A minibinder against the DNA-binding domain of a methyltransferase

The surface this binder covers is built from short helices and the loops beside them, and it offers a pair of arginines, a hydrophobic patch and stretches of exposed backbone. It belongs to a methylated-DNA-[protein]-cysteine S-methyltransferase DNA binding domain-containing protein from Propionibacteriales. All structures and binding effects here are computed rather than measured, and may be mistaken.

Target sequence: MDEANEPGDLPERVRRAVRRVPPGTVVTYGDIAELVDTGPRQVGRIMATDAADTPWWRVVNASGRLPAGLLDEARKHWLDEQTISDPAASRVDLSAKRATWLLDPPSGGD

Starting binder, 88 residues: SKEEVREEIKKVVKYIKDNGLDDDEKDDRIGSLAMYFGKSKLDLEKFKEVYEEVKKLAEENPELKDIYEDIAEAMEDVIEAREEEENQ

In silico complex, binder last:
């Protein structure tokens, strides 16, 4: 009985972590980096080349922003997911929308 | 366009310089810029031209060399990935 439960290389771990960010929330590059034991610059570099299928708009910088060139597309997703309410928002309010349960639940459900 | 990519780079460098960011916050900003490079629609030849400009800026600006080199490394990743796609 073969299981597809390997931990994966770093890009796969980053992709899995990003996919786990719930709609309507965001994390920072540093949050993902801490989870997968790397740095925020490396997270961004992996997402540049290996994360096309992920909800990339849920990963923002520490100010809750993305570069201006991504902003039009990101806002569509943020509105859809109620991450923002203002269609012209330039950032996400991290104090209100930052995901806090990125880690797997404890064994035994508690 | 090349100008859009240059402008995003300038914004990040200026922000890091003006705010005296520590290594973690600096890497946060460069990571965000790296993701932008991966989604840029600028054709590869023009993107490489901006990459060469960034390398020259690293040489010309010793006080900002580490920042420009980190940005150039992120651009190299994108160039390599796109060249791999073209060789299929």
């Amino acid at each position: 009985m073969d299981e597809a439960n390997e931990p994966g290389d770093l890009p796969e771990r980053v992709r899995r972590a990003v996919r786990r960010v719930p709609p309507g929330t965001v994390v920072t590059y540093g949050d993902i980096a801490e989870l997968v034991d790397t740095g925020p610059r490396q997270v961004g570099r992996i997402m540049a080349t290996d994360a096309a299928d992920t909800p990339w708009w849920r990963v923002v910088n520490a100010s809750g922003r993305l570069p201006a060139g991504l902003l039009d597309e990101a806002r569509k997703h943020w509105l859809d997911e109620q991450t923002i309410s203002d269609p012209a928002a330039s950032r996400v309010d991290l104090s209100a929308k930052r995901a806090t349960w990125l880690l797997d639940p404890p064994s035994g459900g508690d | 366009s090349k100008e859009e990519v240059r402008e995003e780079i300038k914004k990040v460098v200026k922000y890091i310089k003006d705010n005296g960011l520590d290594d973690d916050e600096k890497d946060d900003r460069i990571g965000s810029l790296a993701m932008y490079f991966g989604k840029s629609k600028l054709d590869l030849e023009k993107f490489k031209e901006v990459y060469e400009e960034v390398k020259k800026l690293a040489e010309e600006n010793p006080e900002l060399k580490d920042i420009y080199e980190d940005i150039a490394e992120a651009m190299e990743d994108v160039i390599e990935a796109r060249e791999e796609e073209e060789n299929q």

The binder's second helix supplies most of the interface, running from target P40 and R41 to target W56 and L70. Its fourth helix turns acidic side chains toward target R41 and R45, and its first reaches target P67 to G69 through E8. Each mutant is made from, and compared with, the working design, meaning the best so far.

Binding to the target under D28Q is predicted to be impaired. In the second helix, binder D28 rests against target N61 and A62 and hydrogen-bonds to the A62 backbone. The longer glutamine keeps that bond but exchanges N61 for target P40, while binder A34 loses touch with target G44, suggesting a shift in how the helix sits.

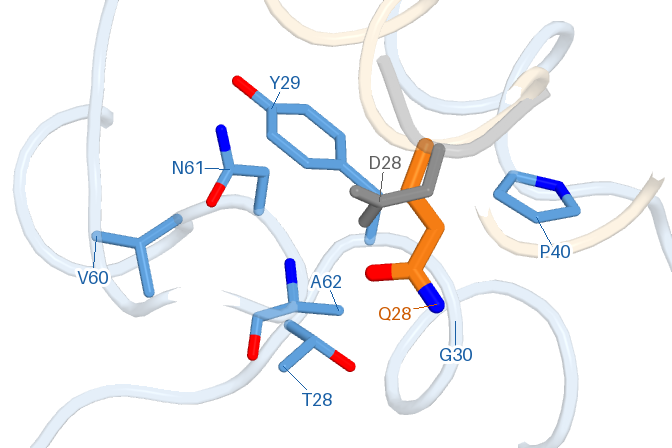
D28Q near target P40, N61 and A62, with the old side chain gray, the new one orange and target residues blue. These views use one predicted model apiece and draw its polar contacts as dashes; the description keeps to bonds found in a majority of the models.

When S32A is put into the binder, predicted affinity holds. This second-helix serine lies against target Y29; alanine does too, and also meets target P67. The hydroxyl seems dispensable, but without a gain the swap is not kept.

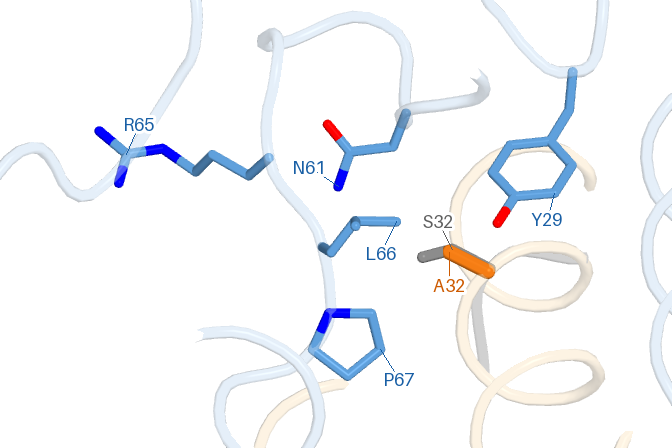
S32A beside target Y29 and P67.

The A34M variant is predicted to bind less tightly than the working design. Binder A34 faces target G44 and R45. Methionine also reaches target R41, but binder E73 loses its salt bridge to R45, and binder E8 its bond to the target G69 backbone. A glycine lets another helix approach closely, probably leaving little room for a long side chain.

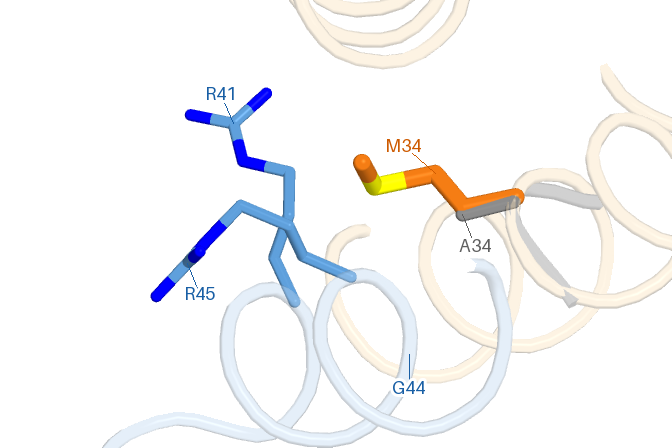
A34M facing target R41, G44 and R45.

Engineered together into the working design, K17Y, D24E, D28E and R29K greatly loosen predicted binding. Binder position 17 has no steady contact and 24 only grazes target P40, before and after. Glutamate at 28 gives up target N61 for Y29, P40 and a bond to the G30 backbone. Lysine at 29 merely brushes target N61 and S63, where arginine packed and hydrogen-bonded, and binder D27 leaves P40. No single swap can be blamed.

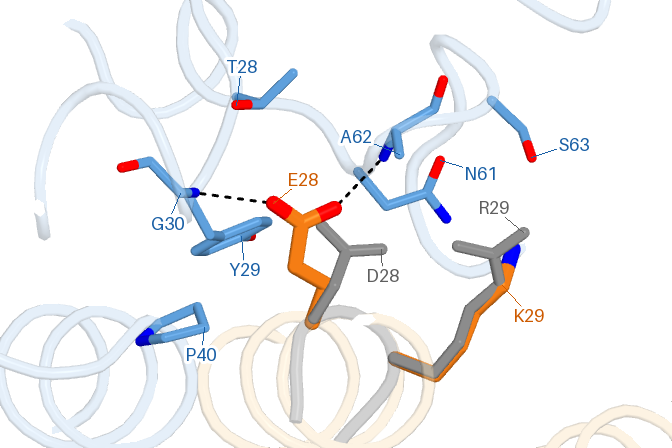
D28E and R29K near target Y29, G30, P40 and N61 to S63.

Binding under D77S is expected to suffer. On the binder's fourth helix, D77 forms a salt bridge with target R45. Serine still hydrogen-bonds to that arginine, but a short, neutral side chain probably holds it less firmly.

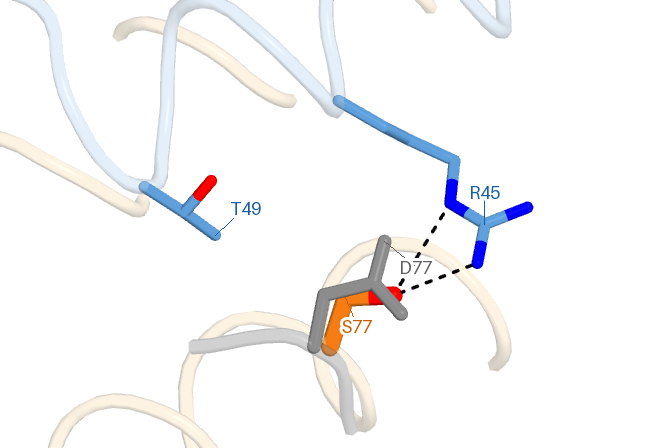
D77S with target R45 and T49.

With D28V in the binder, predicted affinity falls sharply. Valine touches target Y29, P40 and N61, but its side chain cannot make aspartate's hydrogen bond to the A62 backbone. Neighbouring binder D27 also loses its salt bridge to target R41. Nonpolar contact appears a poor substitute here.

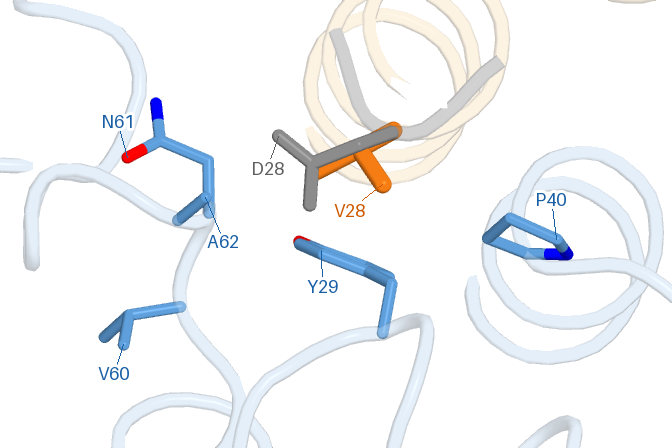
D28V among target Y29, P40, N61 and A62.

The S32W mutant is modelled to bind less tightly than the working design. Tryptophan extends beyond target Y29 to N61, L66 and P67 and bonds to the L66 backbone. However, binder E8 loses P67 and its bonds to the backbone of target A68 and G69. The large ring seems to win its contacts by displacing the first helix's hold.

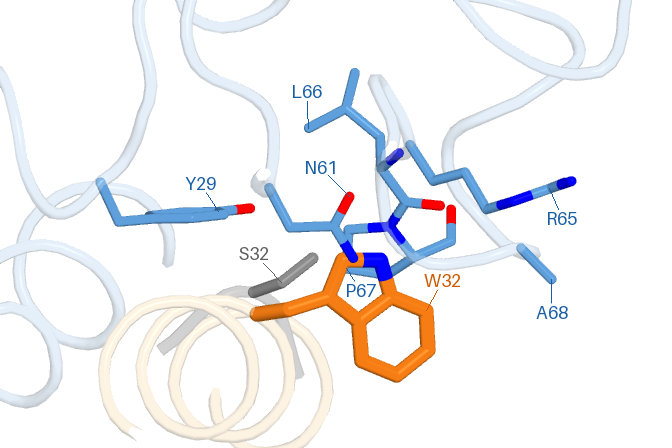
S32W with target Y29, N61 and R65 to A68.

Introduced as a set, E25K, D28G, S32L and E73G are predicted to loosen binding severely. Binder E25 has no steady contact to lose, but the other swaps remove the side chain bonded to target A62, add bulk beside target Y29 and delete a charge paired with target R41 and R45. The mutant cannot be placed reliably on the target, so its new contacts are unknown.

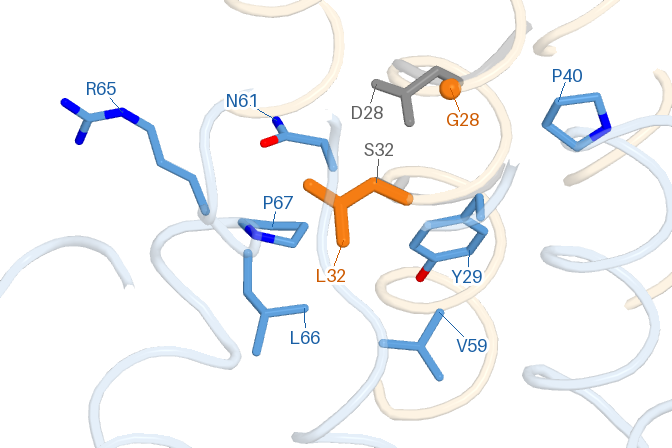
S32L and D28G with target Y29, P40, N61 and P67.

Binding under E73F is predicted to weaken. From the fourth helix, binder E73 forms salt bridges with target R41 and R45, whereas phenylalanine only skims R45. The ring apparently offers little in return for the lost charge.

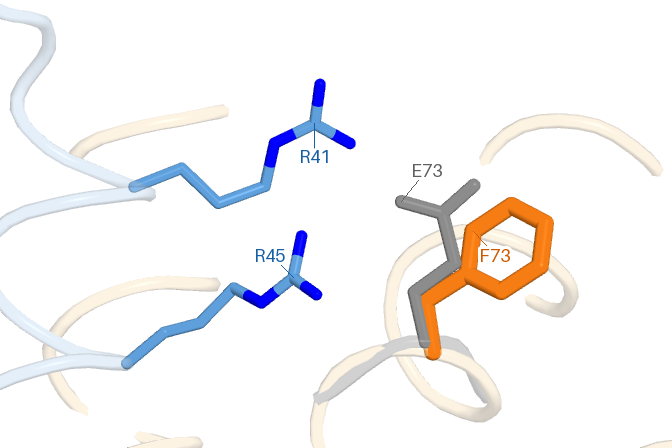
E73F opposite target R41 and R45.

When D70L goes into the binder, computed affinity stays about level. This fourth-helix position loses its salt bridge to target R41 but still lies against it, and binder A34 slips from target G44. Binder D27 and E73 also pair with R41, which may make this charge expendable. The swap is not adopted here.

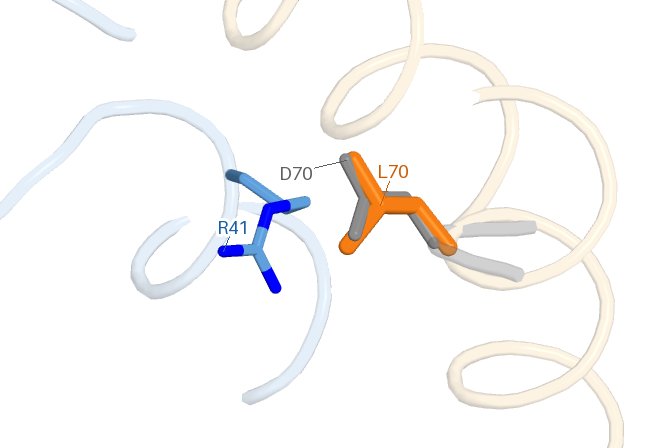
D70L beside target R41.

The D28K variant is expected to bind far less tightly than the working design. Aspartate's contacts with target N61 and A62 give way to a complex too uncertain to interpret. A long, positive side chain plausibly fits badly against this backbone so near target R41.

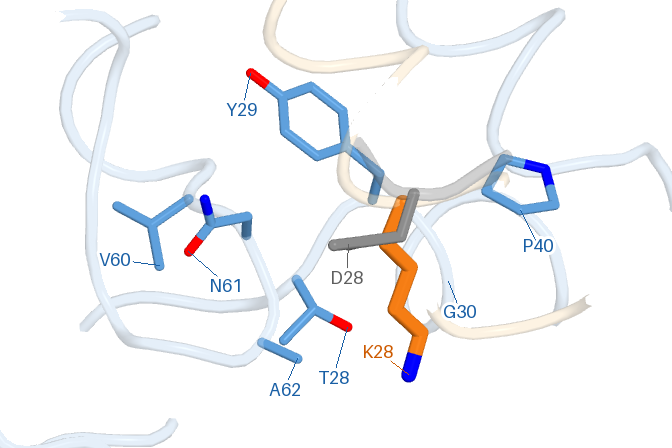
D28K with target Y29, P40, N61 and A62.

Engineered into the working design, S1G tightens predicted binding. Neither serine nor glycine at the binder's N-terminus makes steady contact with the target, so the contacts do not explain the gain. S1G is carried forward, the first change to the starting sequence.

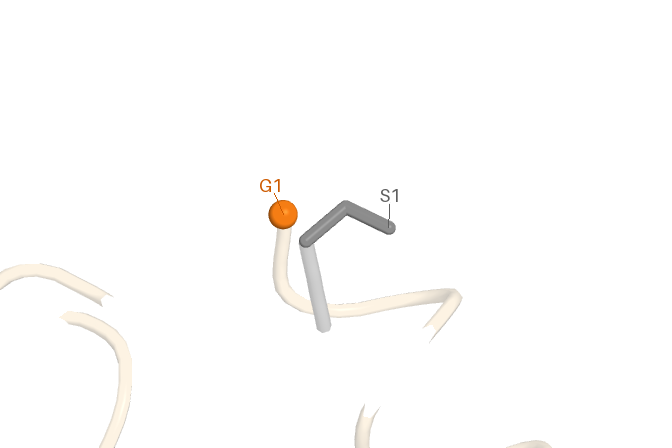
S1G, with no target residue close enough to be drawn.

Binding under A34Y is predicted to be badly impaired. Tyrosine adds target R41 and A48 to alanine's contacts with G44 and R45, but binder E73 loses its bridges to both arginines and binder E8 its bond to target G69. As with methionine, bulk here seems to disrupt the surrounding interface.

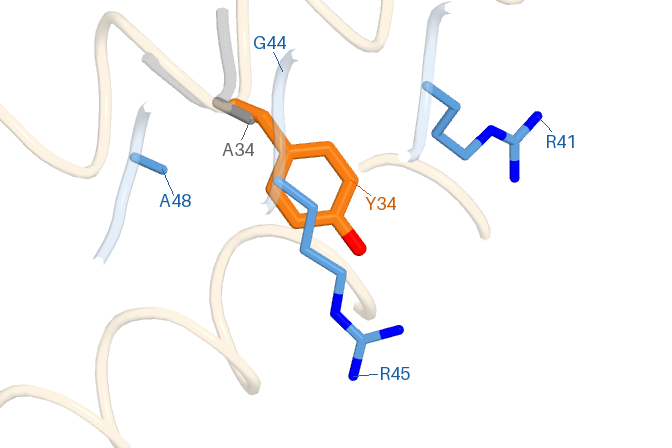
A34Y against target R41, G44, R45 and A48.

When M35L is put into the binder, predicted affinity rises. Methionine, on the second helix, touches target Y29, M47 and W56. Leucine keeps M47 and W56 and trades Y29 for target L70. Its branched, less flexible side chain may suit this hydrophobic patch better. M35L joins S1G in the working design.

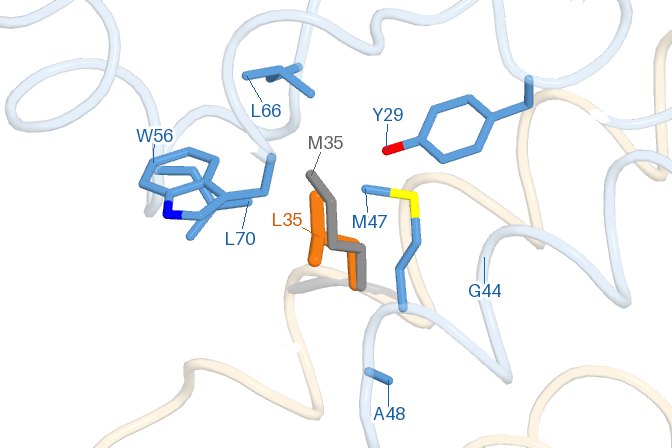
M35L among target Y29, M47, W56 and L70.

The D27Y mutant is computed to bind much less tightly than the working design. Tyrosine stays against target P40 and R41, but loses both the salt bridge and the backbone-to-backbone hydrogen bond that binder D27 makes with R41. New bonds from binder D28 to the backbone of target Y29 and G30 do not compensate, suggesting that the acid at 27 matters.

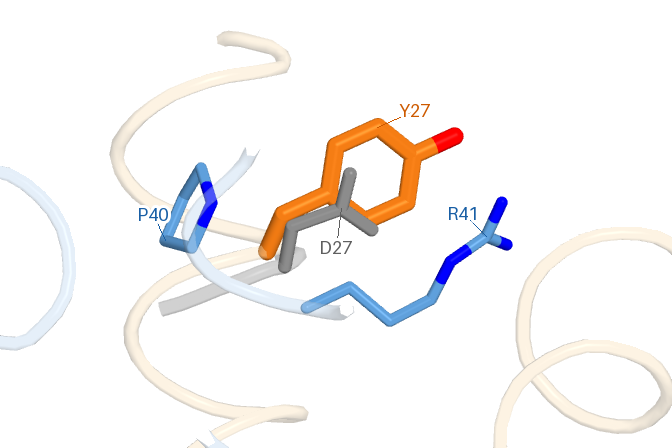
D27Y beside target P40 and R41.

Built into the working design together, S32E, Y36F, S40N and D70E greatly loosen modelled binding. Glutamate at 32 adds target P67 and a hydrogen bond to target N61, while phenylalanine at 36 keeps P67 but loses target G69 and L70. Binder loop position 40 still has no steady contact. Target R41 loses its salt bridges to binder positions 27 and 70, although both remain acidic. Any of these losses could contribute.

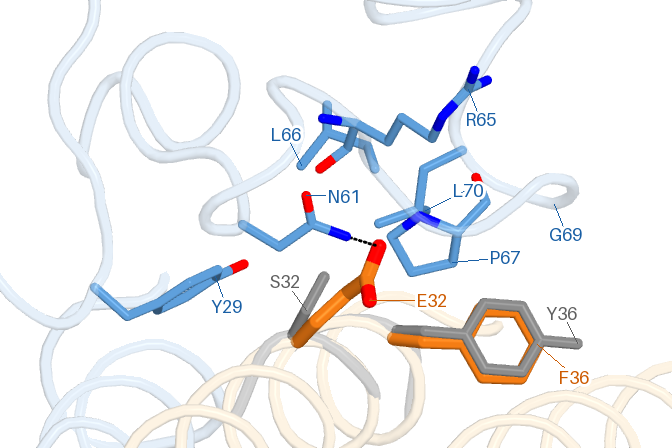
S32E and Y36F near target Y29, N61, P67, G69 and L70.

Binding under A34M, now alongside S1G and M35L, is predicted to be strongly impaired. Methionine again reaches target R41, and binder E73 again loses target R45. Binder D27 also loses its backbone bond to R41. The apparent crowding persists with leucine next door.

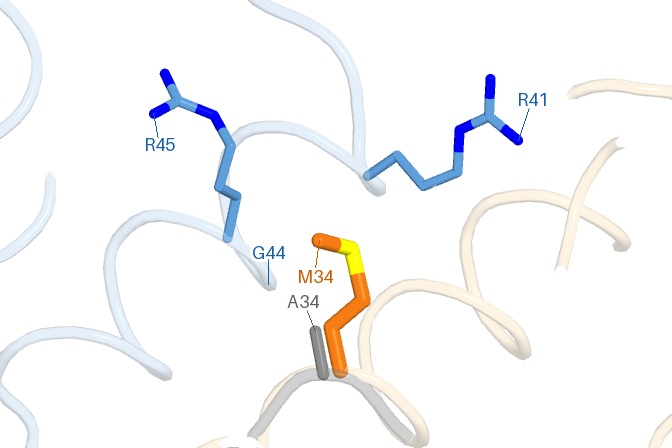
A34M with target R41, G44 and R45.

When D28Q, R29T, D70L and D77N enter the binder together, predicted affinity rises. Glutamine at 28 keeps aspartate's contacts, adds target Y29, G30 and P40, and hydrogen-bonds to target T28 and the G30 backbone. Threonine at 29 bonds to target N61, where arginine bonded to S63. Binder L70 and N77 lie against target R41 and R45 respectively, without the former salt bridges. Elsewhere, binder Y15 gains target S63 and R65, and binder K39 pairs with the target's E73. Against this, binder A34 and E73 lose R45, and binder D27 loses its backbone bond to R41.

In the starting design, D28Q alone is unfavorable and D70L neutral, so context appears to matter. A smaller neighbour at 29 may let the glutamine settle, but no mutant isolates this. All four swaps are carried forward.

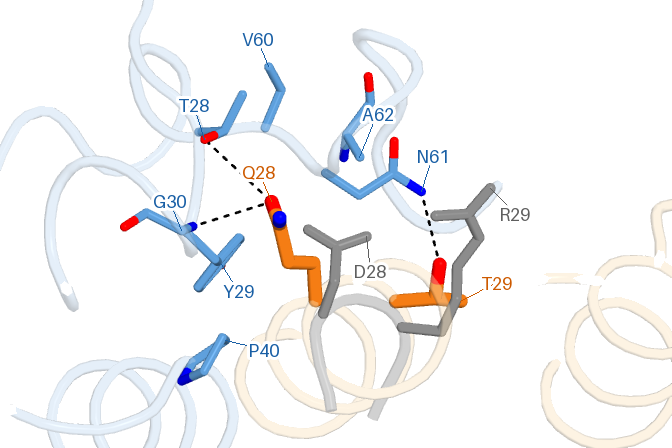
D28Q and R29T near target T28 to G30, P40 and N61 to S63.

The S32A variant is predicted to bind about as tightly as this new working design. Serine and alanine both touch target Y29 and P67, again suggesting that small size matters more than the hydroxyl. Serine stays.

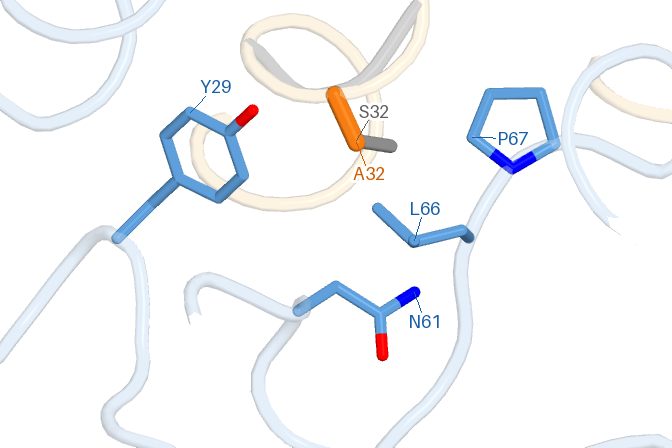
S32A with target Y29, N61, L66 and P67.

The best design overall carries S1G, D28Q, R29T, M35L, D70L and D77N. It is predicted to bind far better than the start, and its interface is modelled with confidence.

Final sequence: GKEEVREEIKKVVKYIKDNGLDDDEKDQTIGSLALYFGKSKLDLEKFKEVYEEVKKLAEENPELKDIYELIAEAMENVIEAREEEENQ

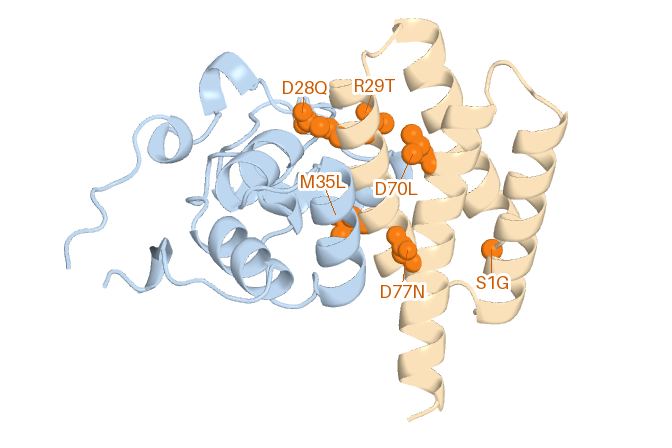
The whole final complex, with the target pale blue, the binder pale orange and side chains that differ from the start as orange spheres.

The predictions favor a binder whose second helix lies close to the target, with alanine at 34 opposite target G44, serine or alanine at 32, and leucine at 35 against target M47, W56 and L70. At 28 they favor a polar side chain that bonds to the target A62 backbone: aspartate, or glutamine when accompanied by binder T29, L70 and N77. Binder E8, Y15, Y36 and K39 cover the target from S63 to E73, though none is tested alone.

Facing target R41 and R45, the predictions favor acids at binder positions 27 and 73. The charge at 70 is dispensable, while at 77 serine costs predicted affinity and asparagine is seen only in combination. The changes to avoid are bulk at 32 or 34, valine or lysine at 28, and aromatic rings in place of the acids at 27 and 73. On this surface, a larger side chain often gains modelled contacts of its own while breaking polar ones elsewhere.